# Mutating a minibinder against an NlpC/P60 protein

The target is an NlpC/P60 domain-containing protein from Pseudomonadales.

Target sequence: MAQAYNPDHAIAAARRFVGCKWRHRGRTRFGIDCIGLLVKAMQAGGILMRDRVDYGREPWNDGLQKELFAHFGEPVTHPPKAGDVALIHLPDNPAPSHIGLIGELDGRLTLIHSASELNVCEHGLTDDWLSCIVARYRP

Starting binder: MSEQLKDLIEILEEYRGSPEFDEYIEALKEEYLESKEVYETAKKIYGKESEETQIALKSMKNKYEVLKAAYEYKKENQ

Predicted starting complex, target first:
Amino acid sequence: MAQAYNPDHAIAAARRFVGCKWRHRGRTRFGIDCIGLLVKAMQAGGILMRDRVDYGREPWNDGLQKELFAHFGEPVTHPPKAGDVALIHLPDNPAPSHIGLIGELDGRLTLIHSASELNVCEHGLTDDWLSCIVARYRP
Amino acid sequence: MSEQLKDLIEILEEYRGSPEFDEYIEALKEEYLESKEVYETAKKIYGKESEETQIALKSMKNKYEVLKAAYEYKKENQ
Repeated sequence: MAQAYNPDHAIAAARRFVGCKWRHRGRTRFGIDCIGLLVKAMQAGGILMRDRVDYGREPWNDGLQKELFAHFGEPVTHPPKAGDVALIHLPDNPAPSHIGLIGELDGRLTLIHSASELNVCEHGLTDDWLSCIVARYRP
Repeated sequence: MSEQLKDLIEILEEYRGSPEFDEYIEALKEEYLESKEVYETAKKIYGKESEETQIALKSMKNKYEVLKAAYEYKKENQ
């Protein structure tokens, strides 16, 4: 049986970490990075991802994008929707090496993610953040 | 694995002598137990030899080794 993706469970799992510290390669409430947060969210949503910890602090050029493709297939072109996985190119990075989960709060889309400067947070999916999304995946 | 163990020791050293020390080790235990449940579920859904189950197994084994190392550190530093 293929497990159907449950975006509500994924979002709830990610939200449990909001306020937690960012930690490189972290996987607990004592520190979690963007990869760790995604792995935890997908697991709760019914999608088993390879939980790799063999990555450095260097940008994840085509390695991260290849992992996302391997798990989720082709990026979607439909409008953003709660539960989408966002590949993000932060302005000061040489390549898209950041990940977030799209949520929804009070009818508006949000971004849930763990970043070294922000820790784990949920904030509005503003036009500025949308412009940084280079691909979206709908598990 | 050696990078995960290095990360582990760094965190345990940070929290040594504080309430967070035992709380962090408990969080590691929770991660292991969760990964064990994920592995057992994957066996049922995908079968023991499936790629999905092997992914879950590798994750569970990694978390077990991290937890084991955390308990050993605690024993030696009490």

All structures and binding effects here are computed predictions, not measurements.

## K63Q

The first mutant puts glutamine in place of binder Lys63, a helix 3 residue that forms a salt bridge with target Asp51. Computed binding is essentially unaltered, so the starting design remains the reference, the best design so far and the base for each new mutant. Gln63 makes no lasting contact with the target, suggesting that this bridge adds little.

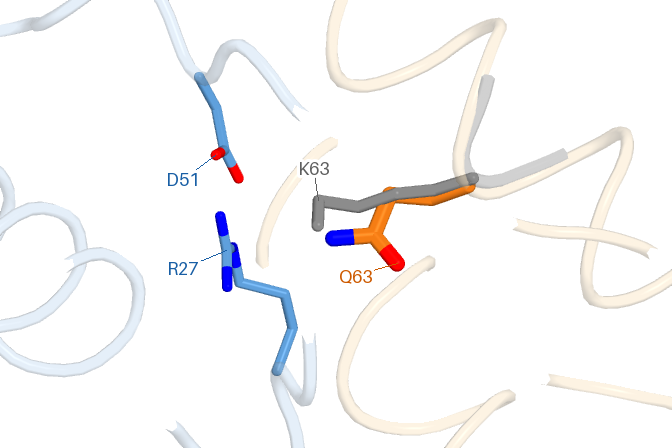
K63Q near target Arg27 and Asp51, with the old side chain gray, the new one orange and target residues blue. Throughout, dashed lines are the polar contacts of just the one model drawn; the text goes by what most predictions agree on, which may be fewer bonds.

## E34N

Binder Glu34, in helix 2, pairs with target Lys40 and hydrogen-bonds to target Gln43. The predicted effect of asparagine here is neutral, and the reference stays. Asn34 keeps only the Gln43 bond, while binder Tyr46 gains a hydrogen bond to target Gln3, which may offset the lost salt bridge.

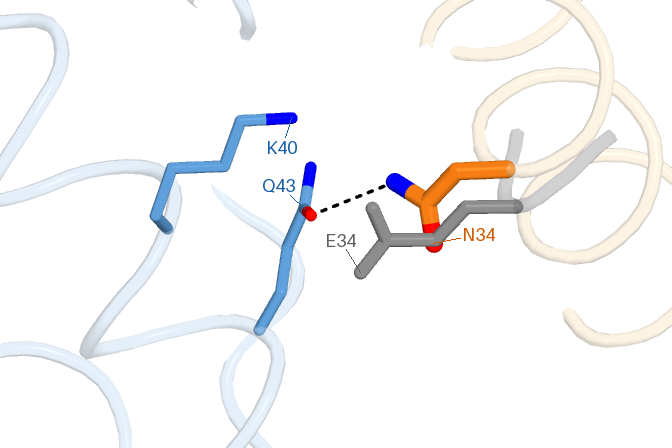
E34N beside target Lys40 and Gln43.

## E14Y

In helix 1, tyrosine replaces binder Glu14, which forms salt bridges with target Lys21 and Arg23. The modelled interface is likely worse than that of the reference. Tyr14 finds no stable partner, and other links disappear, including binder Tyr15's hydrogen bond to Arg23. A neutral ring probably cannot stand in for a carboxylate beside these positive charges.

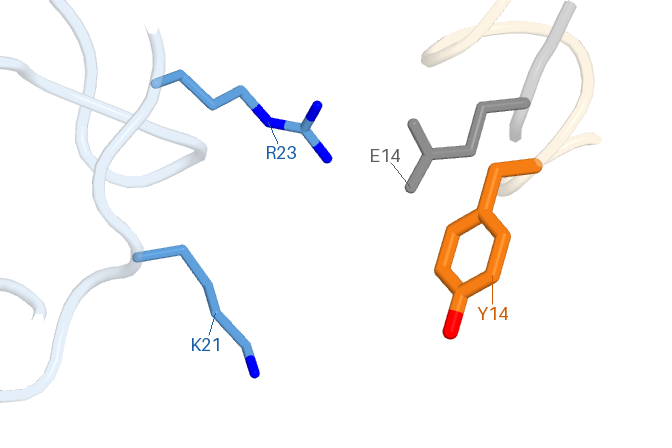
E14Y with target Lys21 and Arg23.

## K63R

Binder Lys63, the partner of target Asp51, now becomes arginine. In this model, K63R appears to leave the design worse at binding. The bridge survives, but Arg63 sits close to target Arg27, and binder Glu14, Glu30 and Glu34 lose polar contacts. Since glutamine is tolerated, the likely problem is repulsion between the arginines.

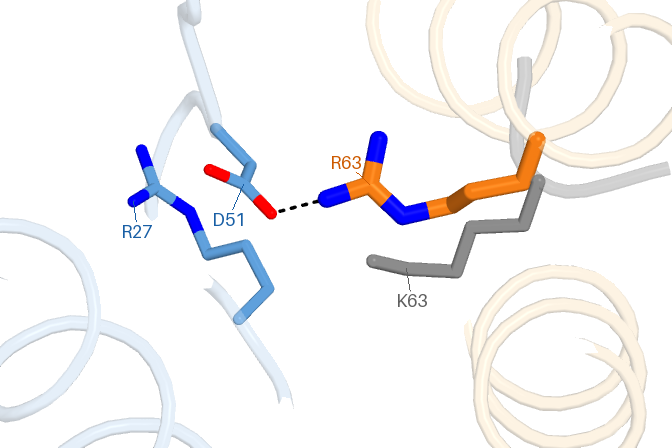
K63R near target Arg27 and Asp51.

## E31K

This mutation reverses the charge of binder Glu31, which reaches from helix 2 to form a salt bridge with target Lys40. In silico, affinity declines sharply. The mutant cannot be placed reliably on the target, so its contacts are unknown. Turning an attraction to Lys40 into a repulsion is a plausible cause.

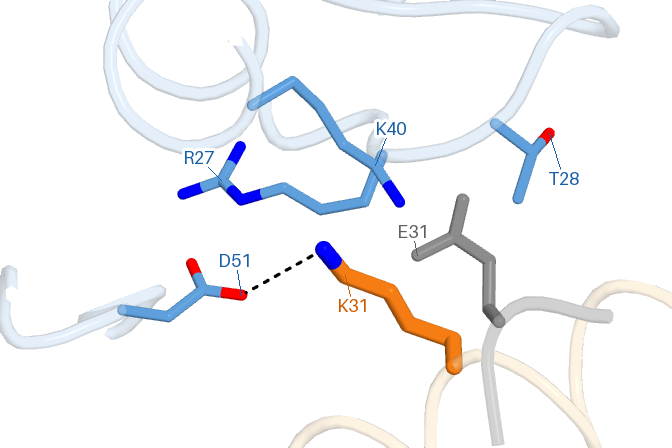
E31K with target Arg27, Thr28, Lys40 and Asp51.

## V38L

Binder Val38, in helix 2, rests against target Gln43 and Leu48. With leucine there, the predicted strength of binding grows, and V38L becomes the reference. Leu38 touches the same residues, and its longer nonpolar side chain may fill the space more snugly. The gain comes even though binder Glu34 loses its hydrogen bond to Gln43.

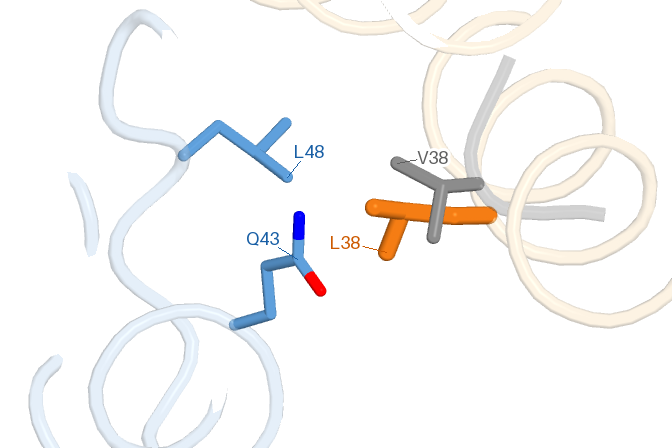
V38L against target Gln43 and Leu48.

## E20D

Binder Glu20 lies against target Phe30 from the start of helix 2, and aspartate shortens it by a carbon. Computed binding is about the same, so the mutation is not kept. Asp20 still meets the ring, which suggests that this contact does not depend on reach.

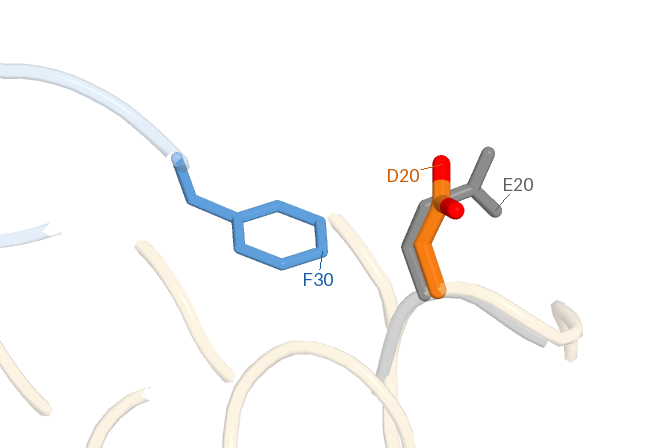
E20D beside target Phe30.

## A27E

Glutamate replaces binder Ala27, a small helix 2 residue that also touches target Phe30. The predicted effect on binding is strongly detrimental. Glu27 contacts target Thr28, Arg29 and Phe30, forming a salt bridge with Arg29 and a hydrogen bond to its backbone, but binder Tyr15 loses its bond to target Arg23. The larger side chain may make its new contacts by pushing the surrounding interface out of place.

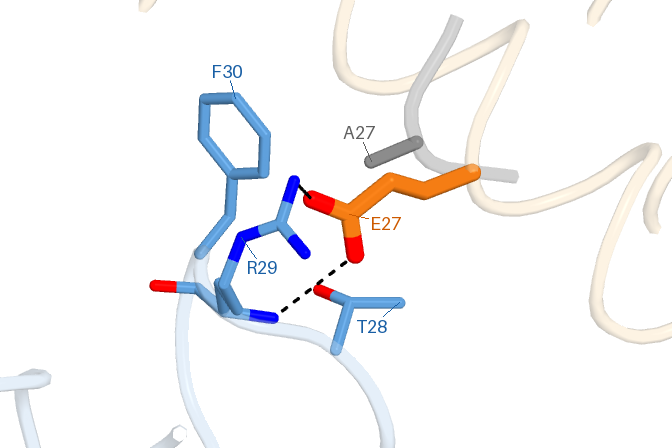
A27E among target Thr28, Arg29 and Phe30.

## I11N

Binder Ile11, in helix 1, leans on target Arg23 and here becomes asparagine. The modelled interface is likely worse than the reference's. Asn11 stays against Arg23 and even adds a hydrogen bond. Arginine has a long hydrocarbon stem, and covering it with a nonpolar side chain may be worth more than a bond that competes with water.

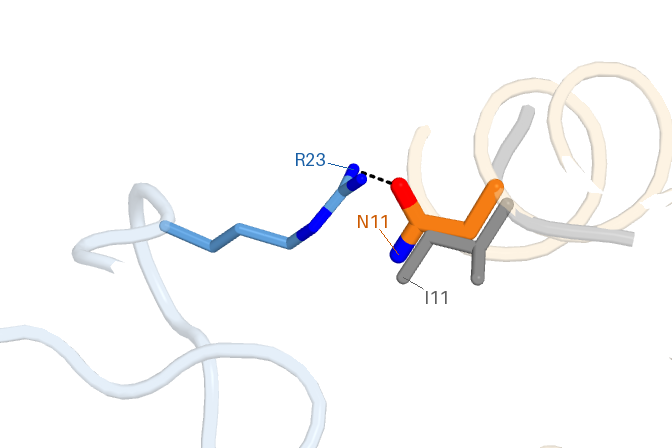
I11N beside target Arg23.

## E52D

In the reference, binder Glu52 of helix 3 touches target Gln3 and Leu48. In this model, shortening it to aspartate appears to make binding much worse. Asp52 trades those contacts for a salt bridge with target Arg50, while binder Glu31 comes near the like-charged target Asp51. Glutamate's extra length probably supports a better fit.

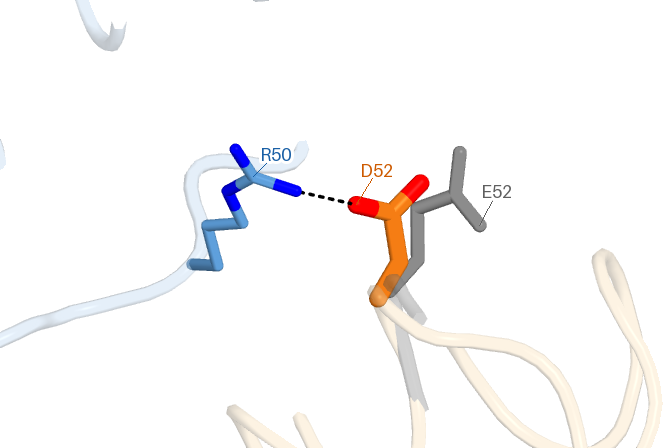
E52D near target Arg50, with the old binder laid onto the new pose.

## Y46H

Histidine replaces binder Tyr46, which only grazes target Gln3 and Leu48 from helix 2. In silico, affinity declines relative to the reference. His46 just brushes Leu48, and binder Glu51 loses a salt bridge with target Arg50. The larger ring may help seat this region, though such faint contacts explain little.

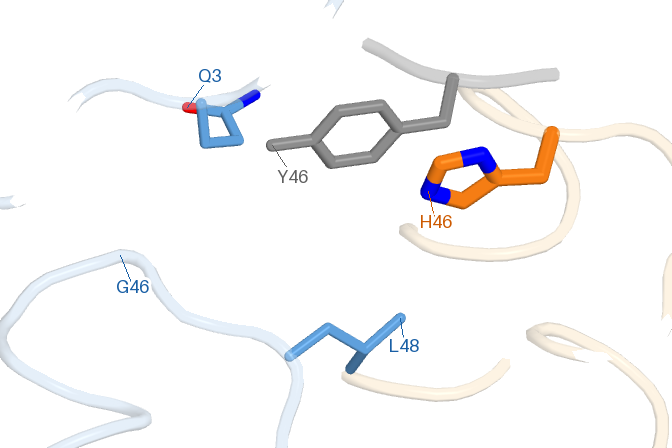
Y46H with target Gln3, Gly46 and Leu48.

## A27N

Binder Ala27, next to target Phe30, now becomes asparagine. The predicted strength of binding shrinks greatly. Asn27 still touches Phe30, but the hydrogen bond from binder Tyr15 to target Arg23 is lost again. Charged and neutral replacements both do badly, so bulk or polarity is a likelier cause than charge alone.

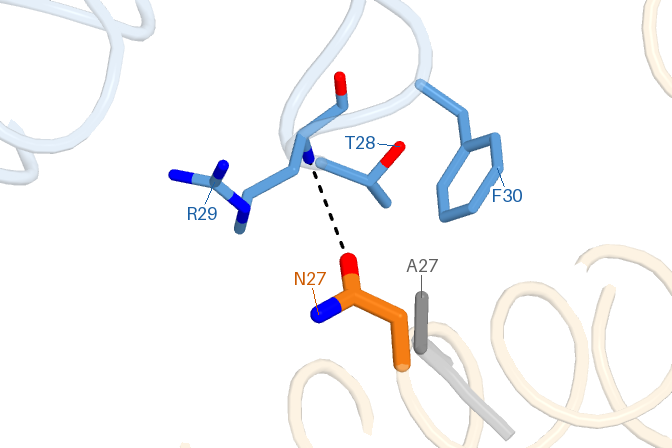
A27N among target Thr28, Arg29 and Phe30.

## E30D

Binder Glu30, in helix 2, makes only glancing contact with target Arg29 in the reference. With aspartate in its place, computed binding is weaker. Asp30 has no persistent target contact, so the longer glutamate may supply a useful attraction to Arg29 even without a firm bridge.

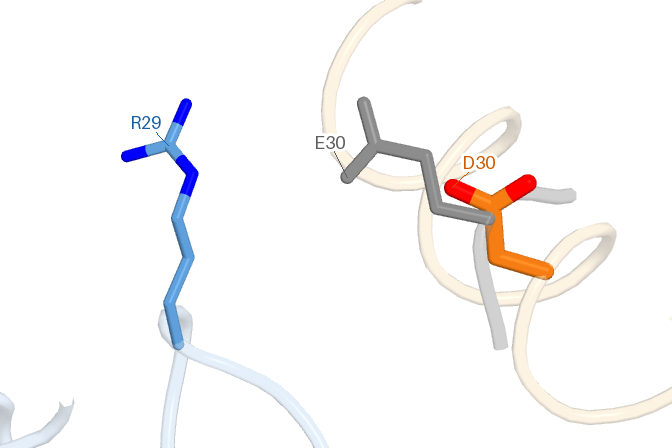
E30D near target Arg29.

## E34Q

Glutamine keeps the length of binder Glu34 but removes the charge that pairs with target Lys40. The predicted effect is severely detrimental. Gln34 holds Lys40 by a hydrogen bond, binder Glu31 approaches target Asp51, and binder Glu51 loses its bridge to target Arg50.

Charge loss alone cannot explain this, since E34N is tolerated in the starting design. The Lys40 bridge may matter more with Leu38 present and the bond to target Gln43 gone, or the two amides may simply fit differently.

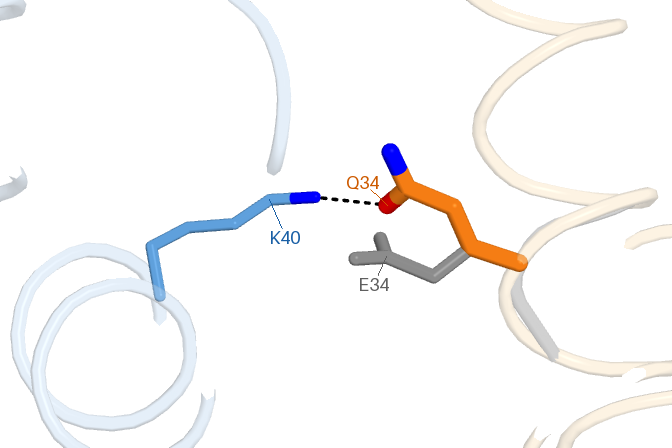
E34Q beside target Lys40, with the old binder laid onto the new pose.

## E23D

Binder Glu23, another helix 2 neighbor of target Phe30, becomes aspartate. The modelled interface is likely equal to that of the reference, which stays unchanged. Asp23 keeps the contact with the ring, so either length seems to serve.

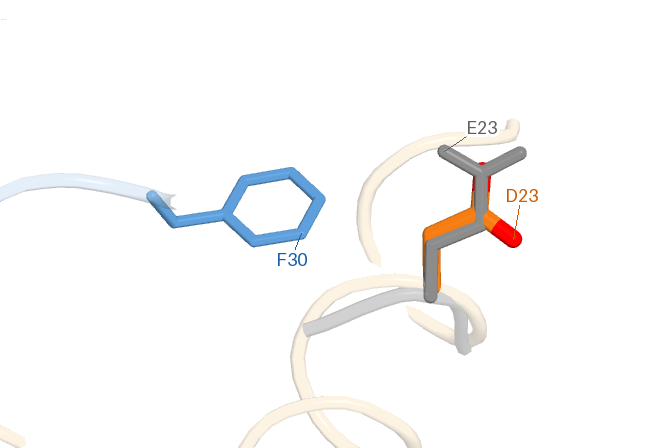
E23D beside target Phe30.

## I55F

Phenylalanine replaces binder Ile55, which sits in helix 3 against target Leu48 and Arg50. In this model, I55F appears to leave the design better at binding, and it joins V38L in the reference.

Phe55 spreads across target Arg50, Asp51 and Arg52, while binder Thr41 picks up contact with Leu48. A flat aromatic ring suits an arginine-rich surface, and its broader coverage may outweigh the loss of binder Glu51's bridge to Arg50.

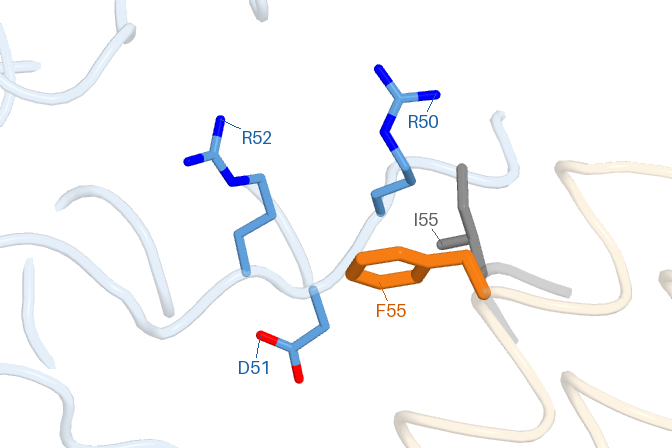
I55F with target Arg50, Asp51 and Arg52, with the old binder laid onto the new pose.

## E20Y

Binder Glu20, still against target Phe30, now becomes tyrosine. In silico, affinity is on par with the reference, and glutamate stays. Tyr20 touches Phe30 just as both acids do, so pairing the aromatic rings seems to add nothing.

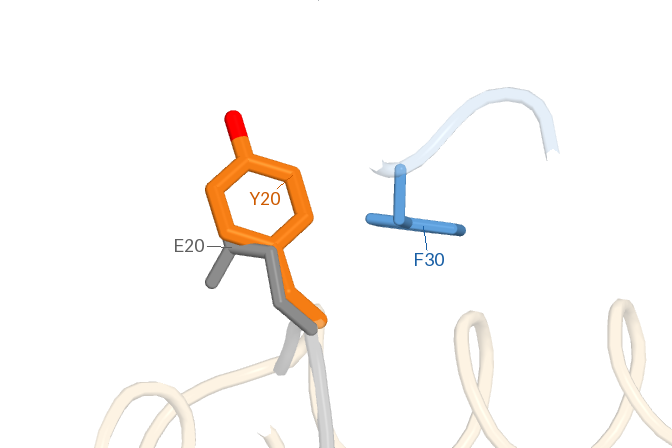
E20Y beside target Phe30.

## What this target wants from a binder

The best design overall is V38L+I55F, predicted to bind far better than the starting binder, with a confidently modelled interface.

Final binder: MSEQLKDLIEILEEYRGSPEFDEYIEALKEEYLESKELYETAKKIYGKESEETQFALKSMKNKYEVLKAAYEYKKENQ

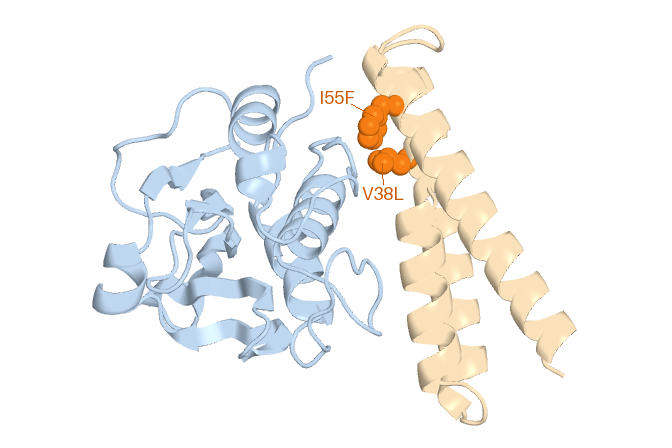
The final complex, with the target pale blue, the binder pale orange and the V38L+I55F side chains as orange spheres.

The predictions favor an acidic binder face against the target's basic residues. Binder Glu14 pairs with target Arg23, and binder Glu31 and Glu34 with target Lys40. Binder Glu3 and Asp7 pair with target Arg25, though neither is tested here. At binder positions 30 and 52, glutamate is preferred to the shorter aspartate.

The predicted gains come from larger nonpolar side chains on the binder: leucine at 38, against target Gln43, and phenylalanine at 55, over the target loop from Arg50 to Arg52. The models also favor keeping the binder's nonpolar Ile11, aromatic Tyr46 and small Ala27. That alanine surrounds target Phe30 together with binder Tyr15, Tyr24 and the more forgiving positions 20 and 23.

The changes they argue against on the binder are larger polar residues at 27, lysine at 31, glutamine at 34, tyrosine at 14 and arginine at 63. They also warn against trading a good fit for a new hydrogen bond or salt bridge: at positions 11, 27 and 52, the added bond comes with weaker predicted binding.